The target was an ankyrin repeat domain-containing protein from Alphaproteobacteria.

Target sequence: MKELDHMPFPDWFRSLLPRRDPQPKGEVTEAIRDRAGRTELMNAVVDGDDARVRRLLDDGAEPDDVDKAGWCALHFAAQECSEKMVKMLVKAGANLELREKYGNTPLWRAVSNYRGGAEVISTLLEVGANPDAENKSGVSPREMANTIANYDTAKFFENY

Starting minibinder sequence: SEKERKLKIFLKIAVHYTIEFNGAVEEVEEAVEDGGEKLPEKLKNLRQVIDSMIFVAKKIEAL

Predicted starting complex, target first:
């Protein structure tokens, strides 16, 4: 067998090989789920428990797990209009485009549940959420903002 | 016409919320059967769907 050191592999690539002592701390066994299929992360978001959400994400909880209805934590954060939760989940690498059972993305839920203060909509658009991702009924977040949401939400889509 | 185009979109959204309303009612029923711990959350969600339906109706009336 020829030595690997004749290959153009830098030391950082070699560090990707299996280690004897696994890292990181957040290497996760299967998440515990309730009857609806919700993980603890999802329930912490629904409860508005910022500290628990941060702890779970720091411990490696998977932000892209979905419940039996296809809802991920980011859907719940968008539905609750919680900018803080949205930012934590996005920072943890949450997929912006997961679709629950009706085909709605987190951005769609944010527009649908708008109750004033549009920071969730703006945050999702700024990080690249697709304004034109149609649900199963053929309705996009942009279309929702232009038709059912108030005029203030439509203006957030003007530059996207 | 522009009014006709808007009405078509509003009705499509109304149909969508009819589907969500049925699901939300089922979730409330499940929460009652499960001892009610999630009932406040499910009632809040049902209310939000109803509010969305009312808002769509108001948009249609304004055409």

Every structure and change in binding described here was predicted by computation, and none was measured.

The first variant changed the binder's His16 to Asn and Phe55 to Val, and computed binding went down sharply. In the parent (the best design so far, here the starting one), His16 on helix 1 lay against the target's Tyr102 and Trp108 and hydrogen-bonded to its Ser137. Phe55, on helix 2, covered the target's Ile148 and Ala149. Both replacements traded a ring for a smaller side chain, which may have cost packing, but the variant could not be placed reliably on the target.

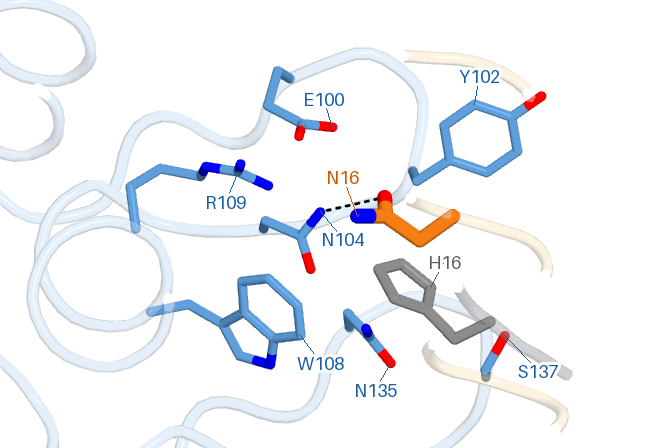
The binder's His16 to Asn, with the old side chain gray, the new one orange, and target residues including Tyr102, Trp108 and Ser137 blue. Throughout, dashed lines are the polar contacts of just the one model drawn; the text counts only contacts that most of the models share.

Lys12 to Glu with Lys44 to Arg was predicted to weaken binding greatly. The parent's Lys12 touched the target's Val139 and hydrogen-bonded to the backbone of its Gly138, while binder Lys44 formed a salt bridge with target Glu80. No dependable complex emerged. Arginine keeps a positive charge, whereas glutamate reverses it and cannot donate that hydrogen bond, making position 12 the likelier cause.

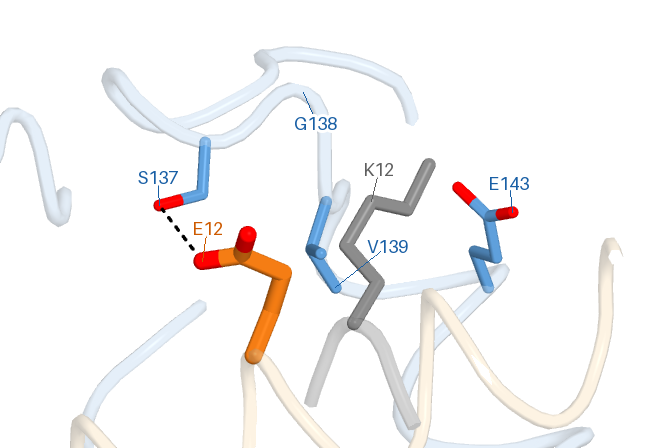
Binder Lys12 to Glu beside the target's Ser137, Gly138, Val139 and Glu143.

Changing Lys38 to Phe and Asn45 to Asp left computed binding about the same, and the parent was kept. On helix 2, position 38 exchanged a salt bridge with target Asp34 and a repulsive approach to target Arg38 for packing against target Arg35. Position 45 lost its hydrogen bond to target Gln79. The binder's own Asp34 also parted from target Arg35, and its Tyr17 stopped bonding to target Ser112. New packing and reduced repulsion may have offset these losses.

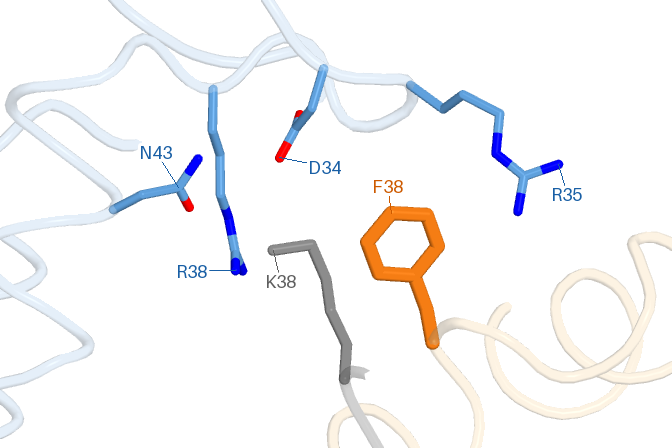
Binder Lys38 to Phe among the target's Asp34, Arg35, Arg38 and Asn43.

With Lys12 to Tyr and Ile19 to Met, the design was far less likely to bind, by the model. In the parent, these helix 1 positions met target loops, Lys12 at Gly138 and Val139, and Ile19 at Tyr102. The variant's placement was too uncertain to interpret. A rigid, neutral ring may substitute poorly for a flexible lysine, although the methionine could also have contributed.

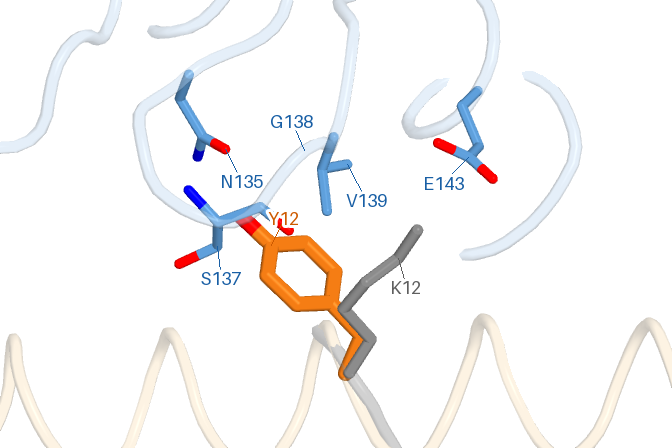
Binder Lys12 to Tyr, laid onto the parent's pose near the target's Gly138, Val139 and Glu143.

For Glu20 to Met with Lys58 to Asp, the predicted effect was positive. Glu20, on helix 1, had made a salt bridge with target Arg109 and a hydrogen bond with target Asn104, but sat close to the negative charge of target Glu100. Methionine kept the contact with the target's Tyr102 and reached its Trp108, while binder His16 gained a hydrogen bond to target Asn104 and packing against target Asn135. This aromatic patch plausibly suited a neutral, flexible side chain, even at the price of a salt bridge. Position 58 had no lasting target contact before or after, though its effect was not isolated. Both replacements were carried forward.

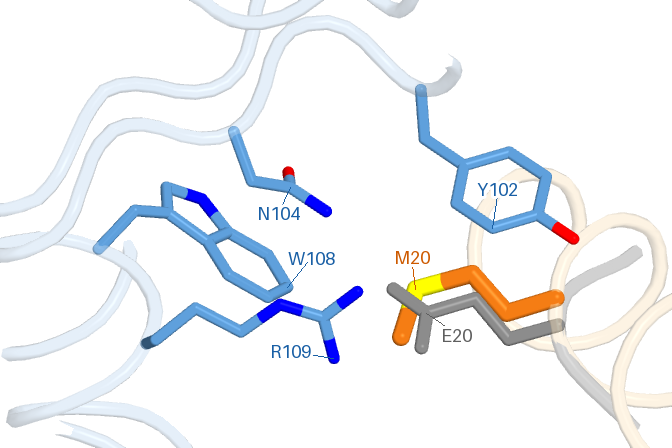
Binder Glu20 to Met with the target's Tyr102, Asn104, Trp108 and Arg109.

On this new parent, Lys42 to Glu and Asn45 to Ile brought computed binding down. The repulsion between binder Lys42 and target Arg38 disappeared, but so did the hydrogen bond from binder Asn45 to target Gln79, and neither new residue engaged the target steadily. The binder shifted, bringing its Phe21 and Ala24 against target Phe9 and breaking salt bridges to the target's Asp34 and Arg35. That wider disruption may have outweighed any relief of repulsion.

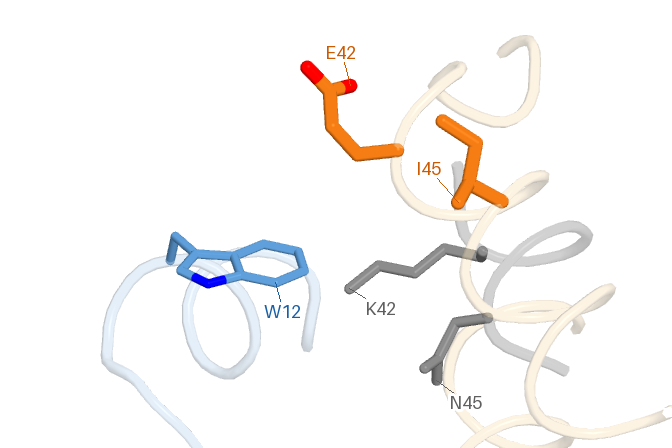
Binder Asn45 to Ile and Lys42 to Glu, with the old binder laid onto the new pose and the target's Trp12 drawn.

Lys12 to Arg with Lys42 to Ile was predicted to weaken binding. In this parent, Lys12 also formed a salt bridge with target Glu143. Arginine preserved that bridge and the packing against the target's Ser137 and Val139, but lost the hydrogen bond to the backbone of its Gly138. Binder Ile42 removed the like charge near target Arg38 without finding a stable contact. Geometry may therefore have mattered alongside charge at position 12, though either replacement could have been responsible.

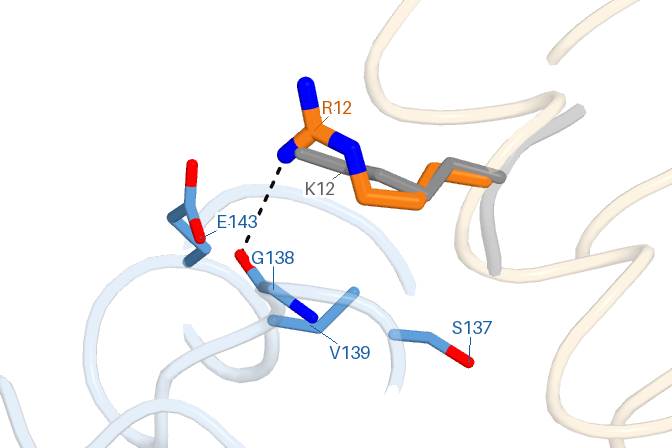
Binder Lys12 to Arg alongside the target's Ser137, Gly138, Val139 and Glu143.

The predicted effect of Glu41 to Ala and Ser52 to Gly, both on helix 2, was negative. Glu41 had formed a salt bridge with target Arg38, whereas alanine only grazed that residue and target Val46. Position 52 gave up a faint contact with target Ser112. The missing charge pair was a plausible cause, and glycine may also have loosened the helix. A new hydrogen bond from binder Gln48 to the backbone of target Gln79 evidently did not compensate.

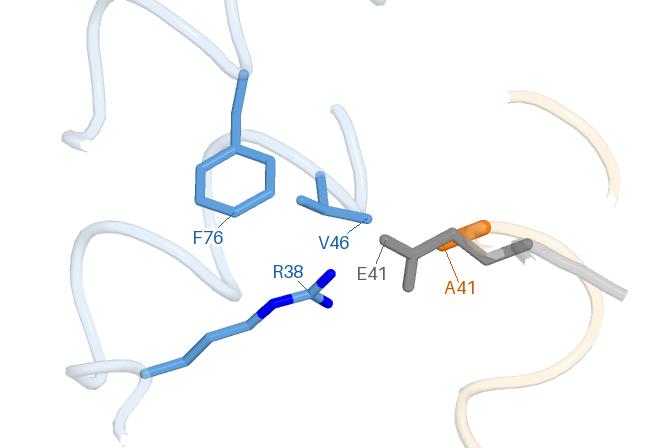
Binder Glu41 to Ala near the target's Arg38, Val46 and Phe76.

After His16 to Gln and Gly23 to Ser, computed binding fell steeply. The parent's His16 packed against the target's Tyr102 and Trp108 while hydrogen-bonding to its Asn104, Asn135 and Ser137. Binder Gly23 merely brushed target Tyr102. The model found no trustworthy arrangement for the variant, but histidine had much more to lose. Glutamine offers hydrogen bonds without the flat ring that probably fitted this site.

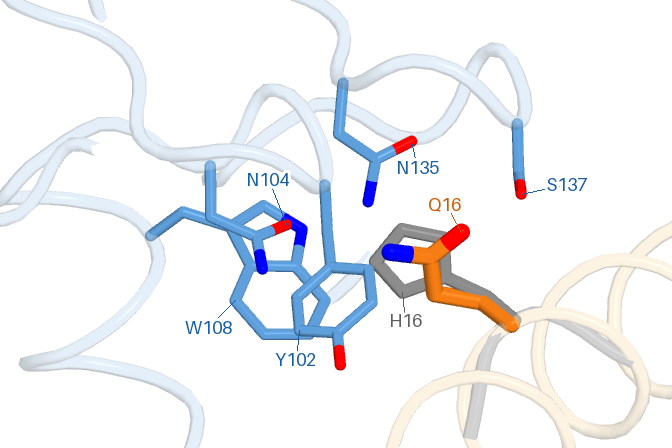
Binder His16 to Gln, laid onto the parent's pose among the target's Tyr102, Asn104, Trp108, Asn135 and Ser137.

Ile19 to Leu together with Gly23 to Leu made the design much less likely to bind, by the model. These binder positions lay one helical turn apart, and both had faced target Tyr102, the isoleucine closely and the glycine marginally. Changing the branching at one and adding bulk at the other might have disturbed the fit around that ring, but without a reliable complex the cause remained open.

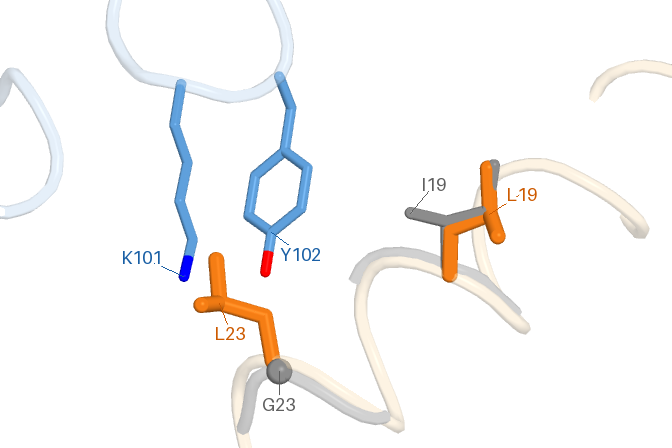
Binder Ile19 to Leu and Gly23 to Leu, laid onto the parent's pose by the target's Lys101 and Tyr102.

Phe10 to Leu with Ile13 to Leu was predicted to strengthen binding. On helix 1, Leu10 rested on target Thr147, as phenylalanine had. Binder Ile13 had touched the target's Val139, Met144 and Thr147, and leucine kept the first two while exchanging Thr147 for Trp108 and Ile148. Binder Tyr17 lost a contact with target Met144. Leucine branches farther from the backbone than isoleucine and favors helices, so it may have fitted this hydrophobic patch better. Both replacements entered the parent.

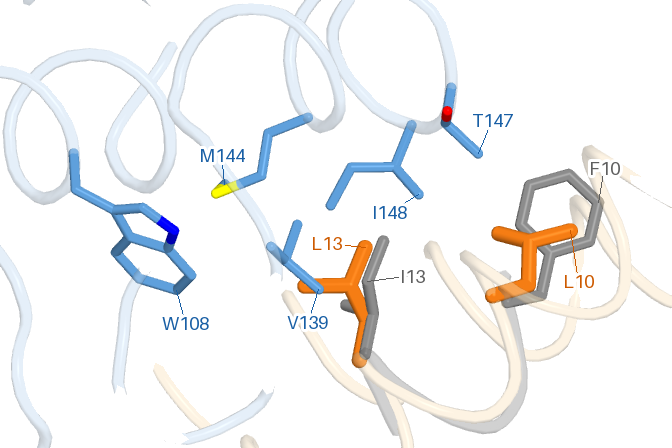
Binder Ile13 to Leu and Phe10 to Leu with the target's Trp108, Val139, Met144, Thr147 and Ile148.

Tyr17 to Ala and Met20 to Tyr had a strongly negative predicted effect. The parent's Tyr17 leaned on target Trp108 and hydrogen-bonded to target Ser112, while its Met20 lay against the target's Tyr102 and Trp108. The variant had no convincing bound structure. Alanine could supply neither the ring nor the hydroxyl, and a stiff tyrosine may not have fitted where methionine could bend.

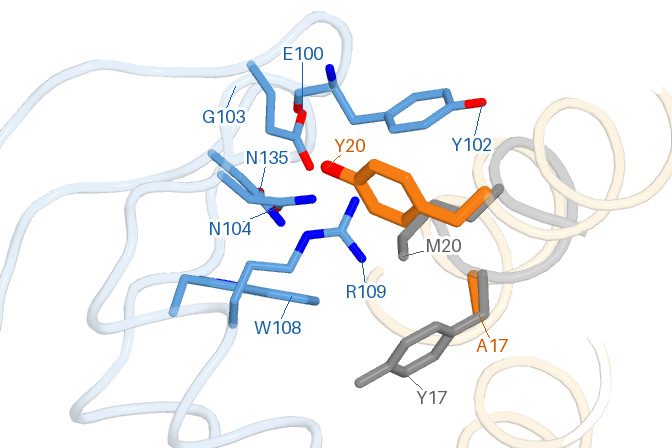
Binder Met20 to Tyr and Tyr17 to Ala, laid onto the parent's pose near the target's Tyr102, Asn104, Trp108 and Arg109.

With Phe55 to Asn and Lys59 to Ser, computed binding went up. Near the end of helix 2, the parent's Phe55 no longer held a steady target contact, and its Lys59 rested on target Ile148. Both new side chains hydrogen-bonded to target Asn150, and Ser59 also bonded to the backbone of target Ala149. Binder Asp58, introduced earlier, now bonded to Asn150 too, and binder Lys6 reached target Thr147. Short polar side chains appeared to suit the amide groups of this target loop. This variant became the parent.

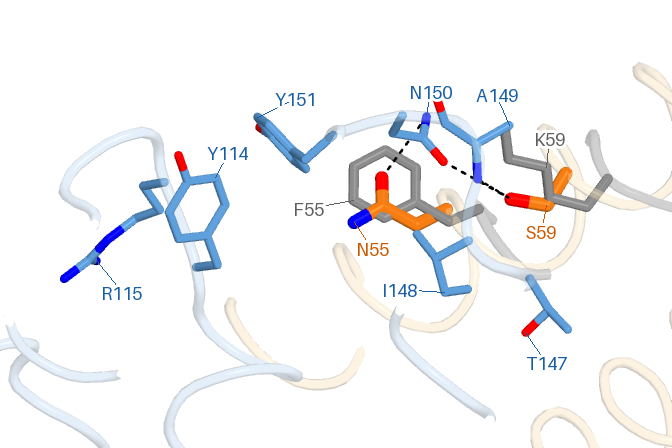
Binder Lys59 to Ser and Phe55 to Asn beside the target's Ile148, Ala149, Asn150 and Tyr151.

Gly23 to Tyr with Asn55 to Gln left the design less likely to bind, by the model. Binder Tyr23 packed against target Tyr102, which glycine had hardly reached. Binder Gln55 lay against the target's Ile148, Asn150 and Tyr151 but lacked asparagine's hydrogen bond to Asn150. Binder Met20 also left target Trp108, and binder Gln48 lost its bond to target Gln79. The added packing seemed worth less than the interactions that disappeared.

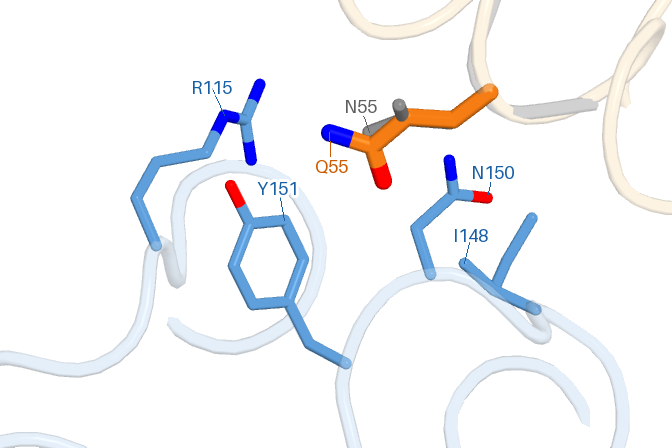
Binder Asn55 to Gln with the target's Arg115, Ile148, Asn150 and Tyr151.

Ile9 to Arg and His16 to Trp were predicted to weaken binding severely. Binder position 9 kept its contact with target Glu143, without forming a salt bridge, and lost target Thr147. Tryptophan at position 16 touched the target's Tyr102, Lys136 and Ser137 and bonded to the Tyr102 backbone. However, it lost histidine's packing against target Trp108 and its hydrogen bonds to the target's Asn104, Asn135 and Ser137. Binder Met20 lost Trp108 as well, suggesting that the larger ring could not settle into the same site.

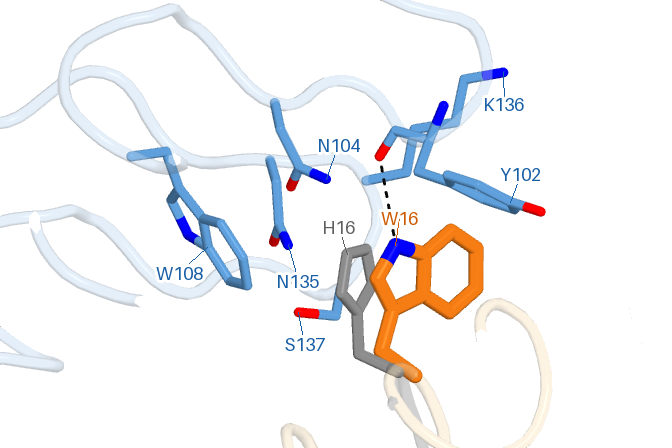
Binder His16 to Trp among the target's Tyr102, Asn104, Trp108, Asn135, Lys136 and Ser137.

For Tyr17 to Ser with Lys38 to Trp, computed binding went down. Serine retained neither tyrosine's packing against target Trp108 nor its bond to target Ser112. Binder Lys38 had hydrogen-bonded to target Asn43, whereas tryptophan spread over the target's Asp34, Arg35, Ala36 and Arg38. Because an earlier variant had tolerated an aromatic residue at position 38, losing Tyr17 was the more plausible cause.

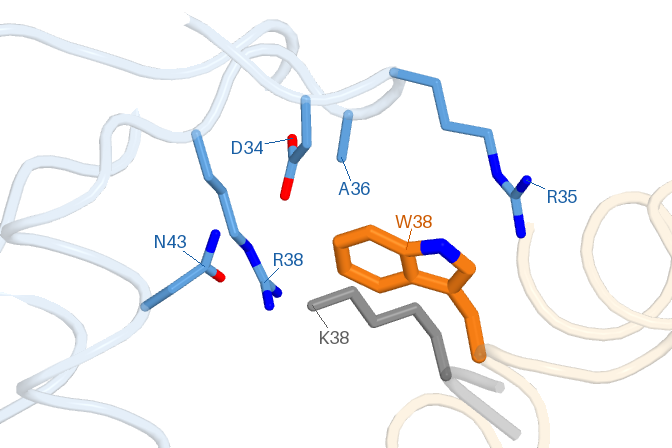
Binder Lys38 to Trp beside the target's Asp34, Arg35, Ala36, Arg38 and Asn43.

The best design overall carried Phe10 to Leu, Ile13 to Leu, Glu20 to Met, Phe55 to Asn, Lys58 to Asp and Lys59 to Ser. By the model, it was far more likely to bind than the starting design, and its complex was predicted with confidence.

Final sequence: SEKERKLKILLKLAVHYTIMFNGAVEEVEEAVEDGGEKLPEKLKNLRQVIDSMINVADSIEAL

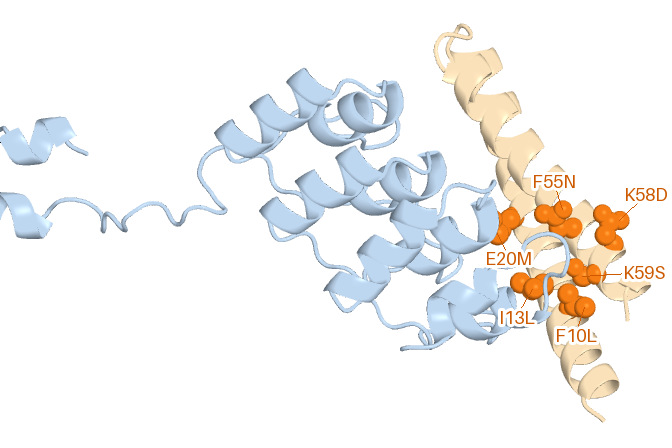
The whole final complex, with the target pale blue, the binder pale orange and side chains that differ from the start as orange spheres.

Because replacements came in pairs, preferences at single positions remained inferences. On helix 1, the predictions favored aliphatic side chains at binder positions 9, 10, 13 and 20, notably Leu13 and Met20 against the hydrophobic surface around target Trp108. They also favored keeping the binder's His16 and Tyr17, which combined ring packing with hydrogen bonds, along with its Lys12, Ile19 and Gly23. Every variant that replaced His16 was predicted to bind far more weakly.

On helix 2, the predictions favored a polar face: Glu41 opposite target Arg38, Lys44 opposite target Glu80, amides at positions 45 and 48 for target Gln79, and short hydrogen-bonding side chains at 55, 58 and 59 around target Asn150. They argued against shrinking binder Tyr17, placing an acid or a bulky ring at position 20, and giving up the hydrogen bonds at positions 16 and 55 for larger side chains.